# Reshaping a nanobody against the bacterial toxin Y4kP

The site on Toxin Y4kP posed a problem of mixed chemistry. Its helices offered a nonpolar patch of leucine, alanine and valine, bordered by charged and amide side chains. Beside them ran a strand bearing a tryptophan, a lysine and backbone groups able to form hydrogen bonds. A binder had to cover the greasy surface without burying polar groups unpaired.

Target sequence: MSKASLKWLRLALRDLDKIASYIAKDNPTAAQKVVQRIYEVALNLRDYPALGRLGRVPGTRELIISGFPFILVYRVKGRRVEILRVLHGARKWPPDKNNF

Starting nanobody: EVQLVESGGRLVRTGGSLRLSCAASGFITRFFNMGWFRQAPGKEREVVAAINRSGRIITHASFVKGRFTISRDNAKNTVYLQMNSLKPEDTAVYYCAAQFDAGGYGPEDYDYWGQGTQVTVSS

The two are predicted to dock like this:
Amino acid sequence: MSKASLKWLRLALRDLDKIASYIAKDNPTAAQKVVQRIYEVALNLRDYPALGRLGRVPGTRELIISGFPFILVYRVKGRRVEILRVLHGARKWPPDKNNF
Amino acid sequence: EVQLVESGGRLVRTGGSLRLSCAASGFITRFFNMGWFRQAPGKEREVVAAINRSGRIITHASFVKGRFTISRDNAKNTVYLQMNSLKPEDTAVYYCAAQFDAGGYGPEDYDYWGQGTQVTVSS
Repeated sequence: MSKASLKWLRLALRDLDKIASYIAKDNPTAAQKVVQRIYEVALNLRDYPALGRLGRVPGTRELIISGFPFILVYRVKGRRVEILRVLHGARKWPPDKNNF
Repeated sequence: EVQLVESGGRLVRTGGSLRLSCAASGFITRFFNMGWFRQAPGKEREVVAAINRSGRIITHASFVKGRFTISRDNAKNTVYLQMNSLKPEDTAVYYCAAQFDAGGYGPEDYDYWGQGTQVTVSS
């Protein structure tokens, strides 16, 4: 069975850029490692799209990034995995409005 | 925010050389796969060259035939296209594009685009 495709939605890319930029202010090397780790974990979802738990928002799944306080919020649409958000673990989720 | 800004396009003579630059903003762009596309009047936008996030995997369109070299400098967050042995058929608007997801080389596979820079090759 061929791998599912992976797509990062624009909001997830903005989340990732904000996380990386925050860390990079004091530690650019750590910021690079965090982005690389998040990217590698997301790639596993091509092979294992059900790896994350059923998410708090119906129709989504959540994958905790081991060793970091980050959560990938994603959904599976047929043979495509869509990364919707990258949350810092202390953040409230979902917000008062759903912004998918 | 991710933004891409091309520069370096100009008029050159057949056989000449030109280097295009694409300045990227946003910390995460150093993790994007990057590409150069071109579009001549009345033609569809087509990939010219692509370079992966590490800079180690490079793909060129078959029409390039060794004349163009894509490269990147992640410290400066900049992508280059060195264009040698230019021909009139290379006349086009050249676009820098960025993709985060591993994918194909069609325009639909790229998330961000620059405004384009005009390259004109006179006979």

All structures and outcomes here were predicted by a structural model and, though plausible, remain untested. Numbering runs sequentially along each chain rather than by an antibody scheme.

At the start, the binder's CDR1 loop laid Phe27, Ile28, Phe31 and Phe32 across the helices. Its CDR2 reached target Tyr39 through Arg53, and its CDR3 met both helices and strand. Each variant was built on the incumbent, the best design so far.

## Variant 1: Ile28 to Leu

Swapping Ile28 to Leu greatly weakened predicted binding relative to the incumbent. Ile28 had rested against target Leu16 and Asp17, with a backbone hydrogen bond to Asp17. The variant could not be placed reliably. Leucine kept the size and hydrophobicity but moved the branch point, so shape may have mattered in this version of the loop.

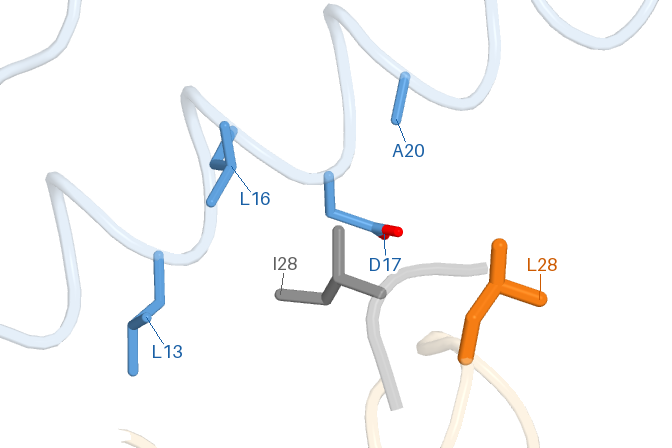
Ile28 to Leu, overlaid on the earlier pose, with the old side chain gray, the new one orange and target Leu13, Leu16, Asp17 and Ala20 blue. Only one of the repeated predictions is pictured each time, with dashes for its possible hydrogen bonds; the description keeps to bonds found in a majority of the models.

## Variant 2: Phe31 to Leu

The predicted binding verdict on Phe31 to Leu was far worse. The CDR1 ring had lain against target Gln32 and Val35, and without it no dependable pose emerged. Leucine, smaller and lacking a flat face, probably covered this stretch of helix less well.

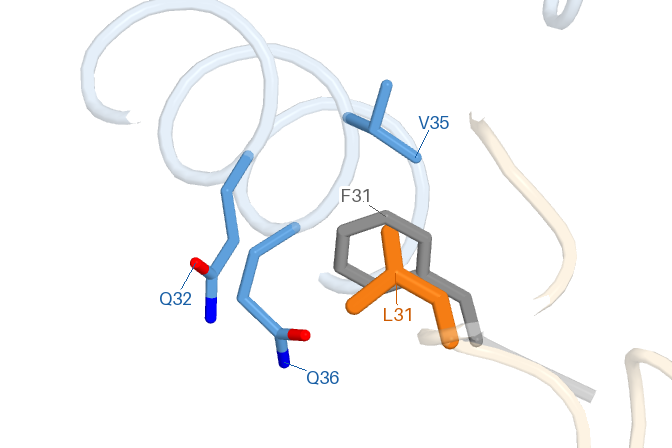
Phe31 to Leu beside target Gln32, Val35 and Gln36.

## Variant 3: Ile28 to Phe, Arg30 to Phe, Phe31 to Ile

The variant combining Ile28 to Phe, Arg30 to Phe and Phe31 to Ile showed sharply reduced predicted binding. Arg30 had only grazed target Gln32, but the other two swaps reshaped side chains seated on the helices. The pose became uncertain. No single swap could be blamed, though a greasier CDR1 was evidently not enough.

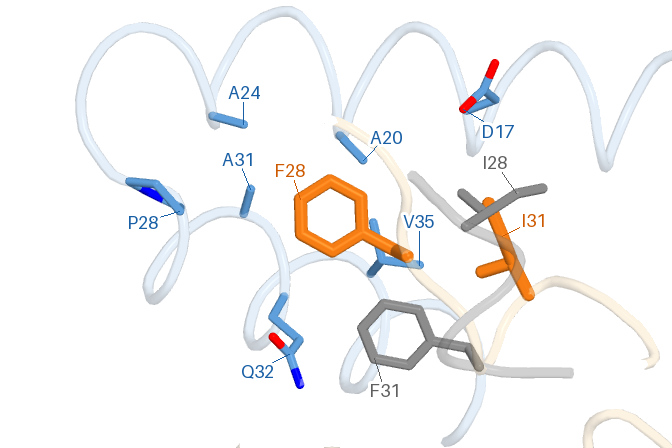
Ile28 to Phe and Phe31 to Ile near target Asp17, Ala20, Gln32 and Val35.

## Variant 4: Ile28 to Leu, Phe100 to Leu

Pairing Ile28 to Leu with Phe100 to Leu left modelled binding much weaker than the incumbent's. In CDR3, Phe100 had sat among target Trp8, Leu13, Leu16 and Tyr39, a hydrophobic cluster joining strand and helices. No reliable complex formed, but the swap at 28 had done that alone, so little was learned about Leu100.

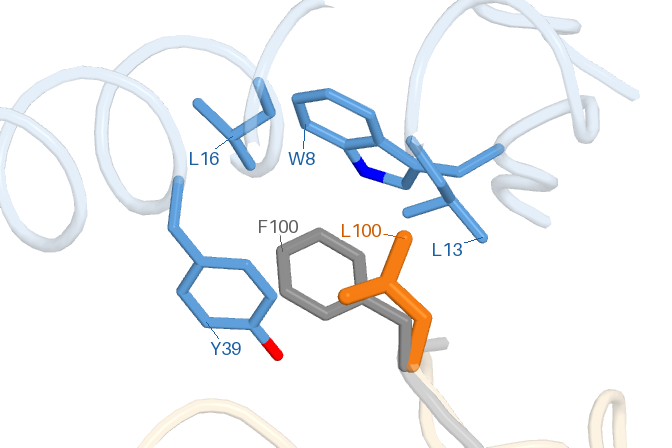
Phe100 to Leu, overlaid on the earlier pose, among target Trp8, Leu13, Leu16 and Tyr39.

## Variant 5: Ala102 to Val

For Ala102 to Val, the computed binding verdict was about steady. This CDR3 alanine had made no lasting contact, and the larger valine merely brushed target Tyr39, presumably burying too little surface to matter. The starting design remained the incumbent.

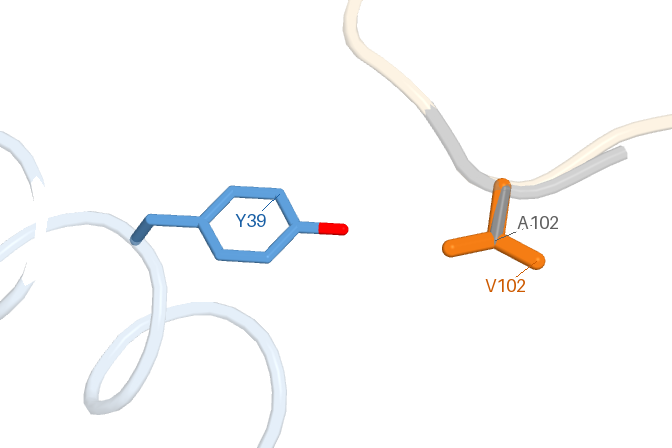
Ala102 to Val beside target Tyr39.

## Variant 6: Gly26 to His, Phe100 to Leu

The variant with Gly26 to His and Phe100 to Leu showed much lower predicted binding. Gly26 had lain just within reach of target Asp17, and the new design found no settled position. Histidine may have crowded or stiffened CDR1, although its effect could not be separated from losing the ring beside target Trp8.

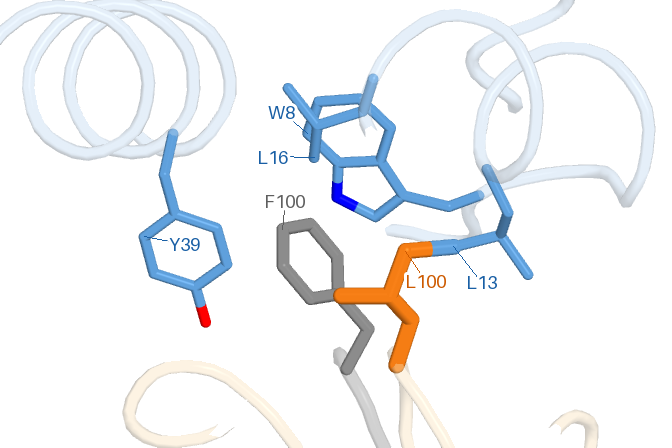
Phe100 to Leu with target Trp8, Leu13, Leu16 and Tyr39.

## Variant 7: Phe27 to Leu, Arg53 to Glu, Asp101 to Tyr

Together, Phe27 to Leu, Arg53 to Glu and Asp101 to Tyr weakened predicted binding. Phe27 had covered target Ala20, Ala24 and Ala31, whose small side chains left room for a ring. Arg53 had hydrogen-bonded to target Tyr39, and Asp101 to the backbone of target Trp8. With all three loops altered and no trustworthy pose, the cause stayed unresolved.

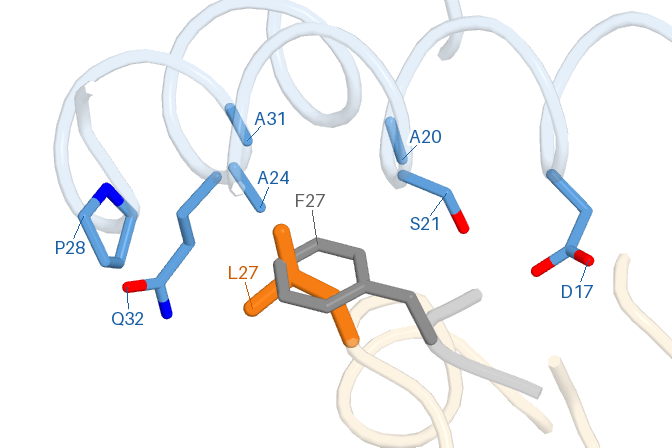
Phe27 to Leu near target Asp17, Ala20, Ala24 and Ala31.

## Variant 8: Arg30 to Asn, Asn33 to Asp

The verdict on Arg30 to Asn with Asn33 to Asp was a steep fall in predicted binding. The old contacts did not explain it: Arg30 had scarcely met target Gln32, and Asn33 had no steady partner there. Both swaps made CDR1 more negative, which might have disturbed the loop, but the variant's placement was too uncertain to tell.

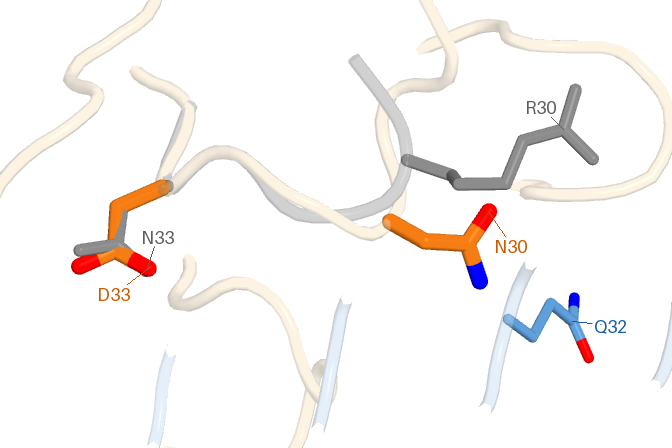
Arg30 to Asn and Asn33 to Asp, overlaid on the earlier pose, with target Gln32.

## Variant 9: Phe100 to Leu, Asp101 to Ser, Ala102 to Val

The variant carrying Phe100 to Leu, Asp101 to Ser and Ala102 to Val showed improved predicted binding and became the incumbent. Leu100 retained target Trp8, Leu13 and Tyr39 but gave up Leu16. Ser101 still leaned on target Lys7 and hydrogen-bonded to the Trp8 backbone. Val102 gained a backbone-to-backbone hydrogen bond with target Leu6, the kind that pairs strands.

CDR1 adjusted too. Ile28 reached target Val35 and Phe31 reached target Gln36, while Phe27 and Ile28 lost their backbone hydrogen bonds to target Asp17. Valine alone had changed little, so the smaller residues at 100 and 101 may have let CDR3 settle against the strand. All three swaps were carried forward.

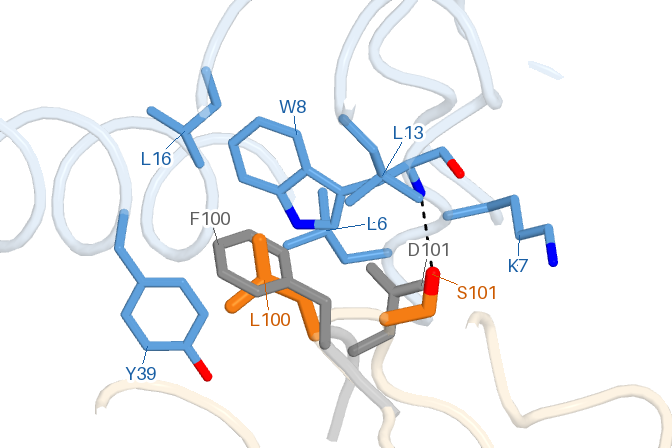
Phe100 to Leu and Asp101 to Ser near target Leu6, Lys7, Trp8, Leu13 and Tyr39.

## Variant 10: Phe31 to His, Leu100 to Phe

Changing Phe31 to His and Leu100 to Phe greatly weakened computed binding relative to the new incumbent. Phe31 had spanned target Gln32, Val35 and Gln36, and the variant lacked a convincing pose. A more polar ring may have suited Val35 poorly, or the restored Phe100 may have fitted the remodelled CDR3 badly.

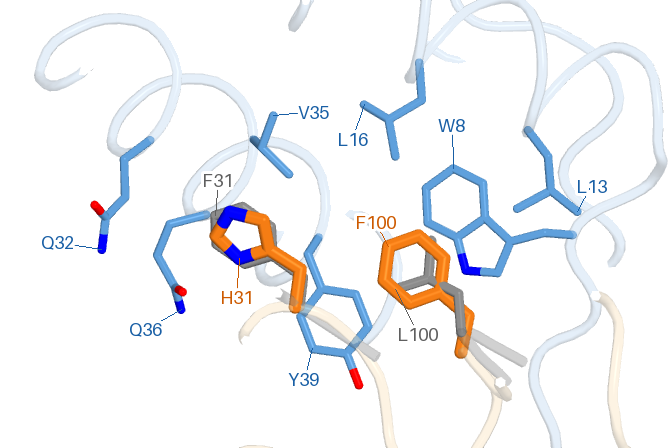
Phe31 to His and Leu100 to Phe, overlaid on the earlier pose, near target Trp8, Leu13, Gln32, Val35 and Tyr39.

## Variant 11: Ser101 to Arg

For Ser101 to Arg, the predicted binding verdict was far worse. Serine's contacts with target Lys7 and the Trp8 backbone gave way to packing and a backbone hydrogen bond at target Leu6. Arginine was probably too long to reproduce the close fit, and its positive charge may have been unwelcome near Lys7.

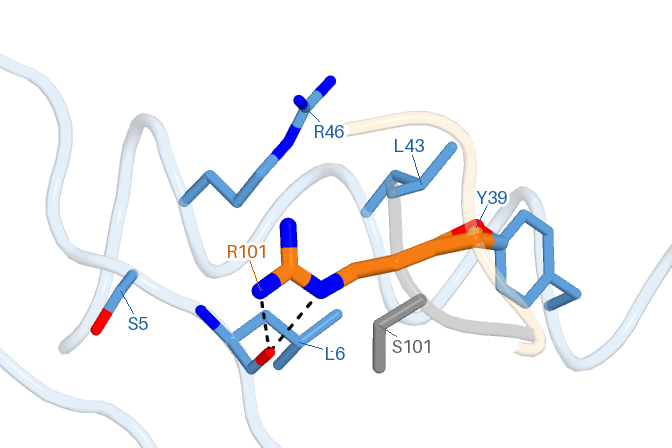
Ser101 to Arg, with the old binder overlaid on the new pose, near target Ser5, Leu6, Tyr39, Leu43 and Arg46.

## Variant 12: Val102 to Arg

The Val102 to Arg variant showed greatly reduced predicted binding. The backbone bond to target Leu6 disappeared, and arginine only skimmed target Tyr39, Leu43 and Arg46. Binder Ser101 also lost its hold on the strand, and binder Phe31 lost target Gln36. A long cation near Arg46 may have pushed the loop out of register.

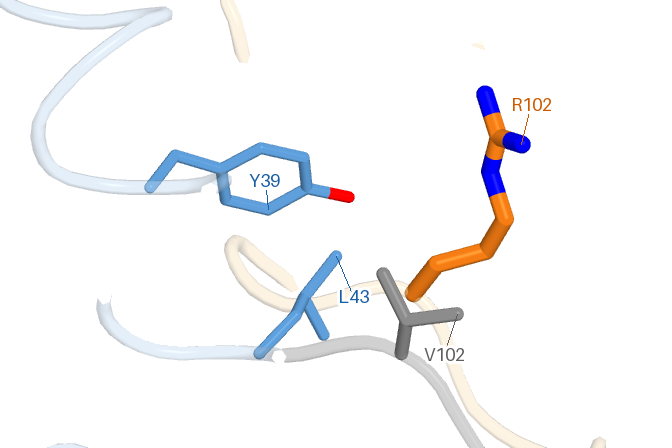
Val102 to Arg, with the old binder overlaid on the new pose, beside target Tyr39 and Leu43.

## Variant 13: Ser101 to Tyr, Asp111 to Tyr

Swapping Ser101 to Tyr and Asp111 to Tyr left modelled binding far below the incumbent's. In CDR3, Asp111 had formed a salt bridge with target Lys7 and touched target Leu13. The pair removed that charge and added bulk beside the strand, either of which could have explained the absence of a reliable pose.

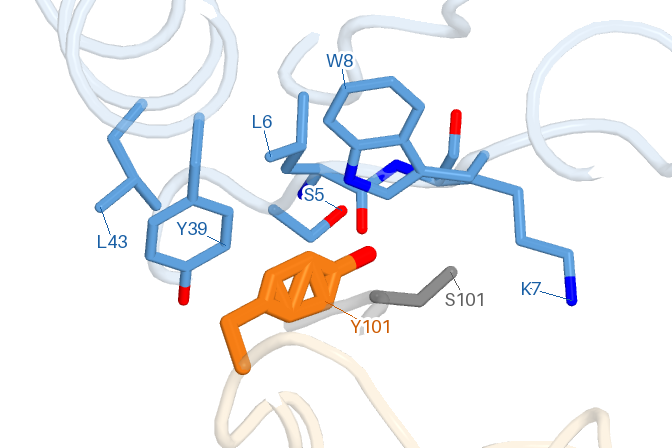
Ser101 to Tyr, overlaid on the earlier pose, near target Leu6, Lys7, Trp8 and Tyr39.

## Variant 14: Phe27 to His, Asp111 to Ser

The computed binding verdict on Phe27 to His with Asp111 to Ser was much worse. Phe27 had covered target Ala20, Ala24, Ala31, Gln32 and Val35, a mostly nonpolar surface offering histidine few partners. Serine could not replace the salt bridge to target Lys7. The complex was poorly defined, and either loss may have contributed.

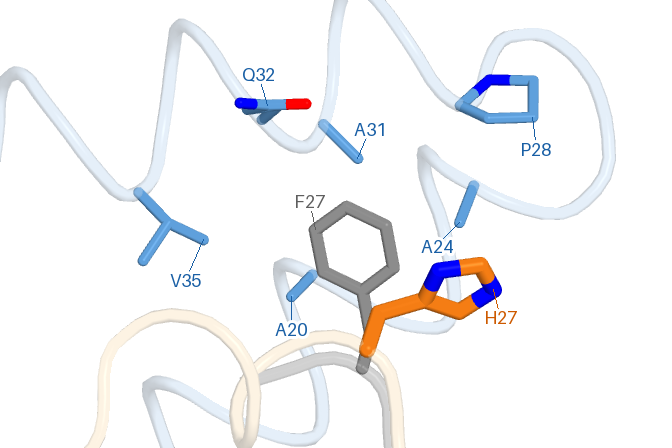
Phe27 to His, overlaid on the earlier pose, near target Ala20, Ala24, Ala31 and Val35.

## Variant 15: Tyr110 to Phe

The Tyr110 to Phe variant showed improved predicted binding and became the incumbent. Neither residue made steady contact with the target, so contacts did not explain the gain. Removing the hydroxyl may have altered how CDR3 packed against the rest of the nanobody.

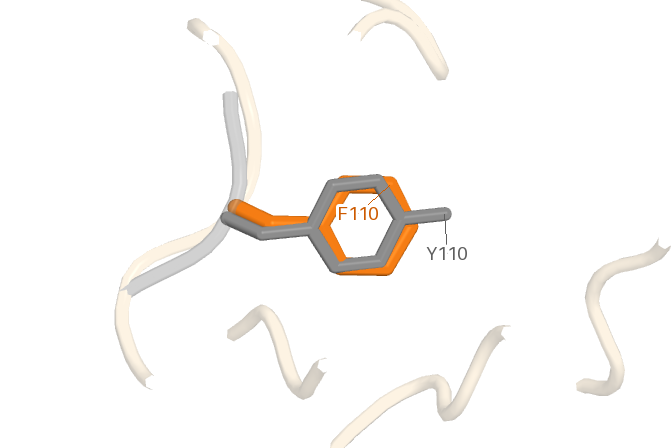
Tyr110 to Phe, with no target residue close enough to draw.

## Variant 16: Ile28 to Leu, Leu100 to Phe

Combining Ile28 to Leu with Leu100 to Phe severely weakened predicted binding. Ile28 had met target Leu16, Asp17 and Val35, while Leu100 occupied the cluster around target Trp8. No credible pose remained. Both swaps preserved hydrophobicity, which suggested a problem of shape at one position or both.

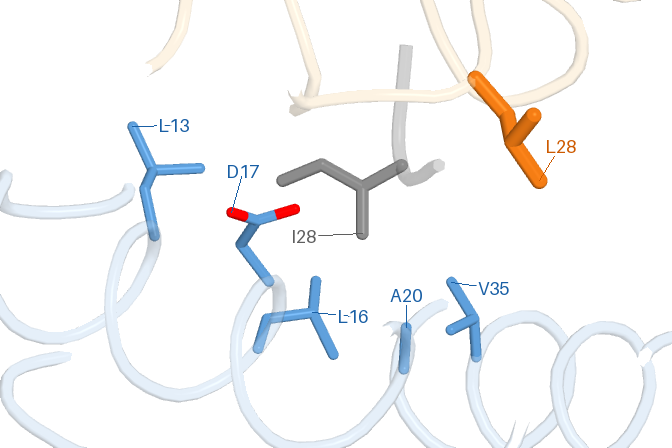
Ile28 to Leu, overlaid on the earlier pose, near target Leu13, Leu16, Asp17 and Val35.

## Variant 17: Ile28 to Leu, Phe32 to Met

For Ile28 to Leu with Phe32 to Met, the verdict was improved predicted binding, and both swaps entered the incumbent. Leu28 kept the contacts with target Leu16, Asp17 and Val35. Phe32 had by now only grazed target Leu13, and Met32 made no steady contact. Binder Glu108 gained a backbone hydrogen bond to target Lys7.

Every earlier variant containing Leu28 had fared badly. Flexible methionine may have made room for it within CDR1, but neither swap was tested alone on this incumbent, so the credit belonged to the pair.

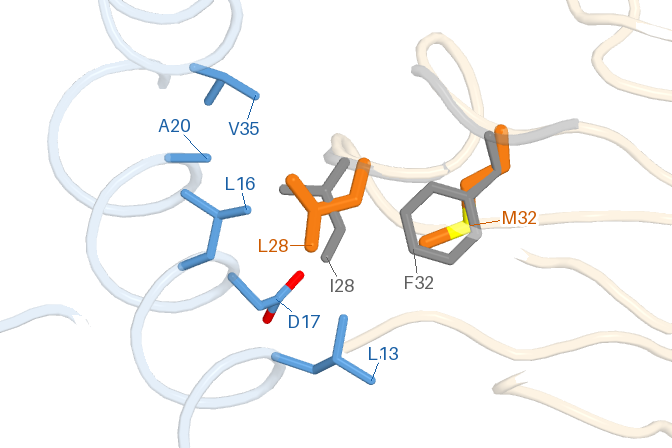
Ile28 to Leu and Phe32 to Met near target Leu13, Leu16, Asp17 and Val35.

## Variant 18: Leu100 to Tyr, Ser101 to Leu, Asp111 to Trp

The variant with Leu100 to Tyr, Ser101 to Leu and Asp111 to Trp showed far poorer predicted binding. It enlarged the residue in the hydrophobic cluster, removed the hydroxyl suited to the target's Trp8 backbone and eliminated the charge paired with target Lys7. It could not be positioned with confidence, and the three effects could not be separated.

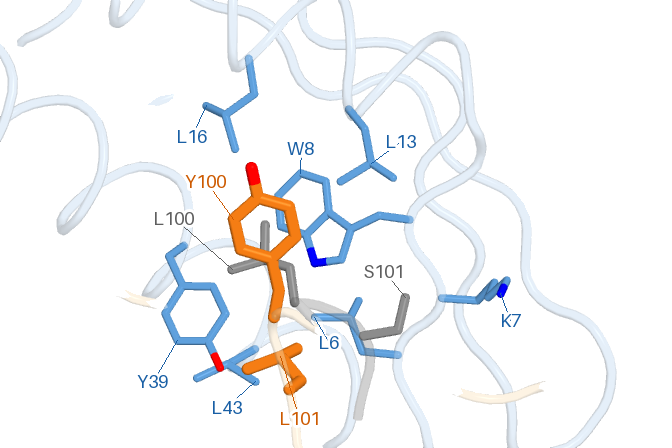
Leu100 to Tyr and Ser101 to Leu, overlaid on the earlier pose, near target Lys7, Trp8, Leu13 and Tyr39.

## The final design and what the target wants

Variant 17 was the best overall, with a confidently modelled interface and far better predicted binding than the start. It carried Ile28 to Leu, Phe32 to Met, Phe100 to Leu, Asp101 to Ser, Ala102 to Val and Tyr110 to Phe.

Final sequence: EVQLVESGGRLVRTGGSLRLSCAASGFLTRFMNMGWFRQAPGKEREVVAAINRSGRIITHASFVKGRFTISRDNAKNTVYLQMNSLKPEDTAVYYCAAQLSVGGYGPEDFDYWGQGTQVTVSS

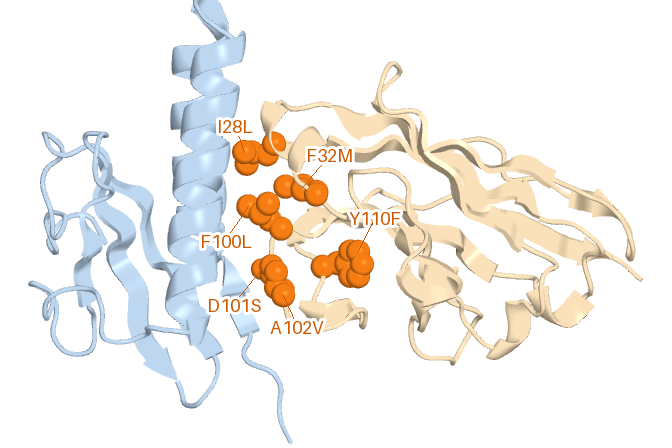
The final complex, with the target pale blue, the binder pale orange and side chains that differ from the start as orange spheres.

On the helices, the predictions favored closely fitted hydrophobic side chains: binder Phe27 over the target's alanines, Phe31 along target Gln32, Val35 and Gln36, and an aliphatic residue at 28 against target Leu16. Binder Leu100 suited the target's Trp8, Leu13 and Tyr39 cluster when accompanied by Ser101 and Val102.

Along the strand, they favored a small hydrogen-bonding residue at binder position 101 and a compact one at 102 whose backbone could pair with target Leu6. Every incumbent also kept the acidic Asp111 opposite target Lys7.

The predictions disfavored arginine at 101 or 102 and leucine at 31, along with combinations that put histidine at 27 or 31, added bulk at 101 or removed the charge at 111. Leucine at 28 and at 100 appeared in both gains and heavy losses, so each was favored only in the right company.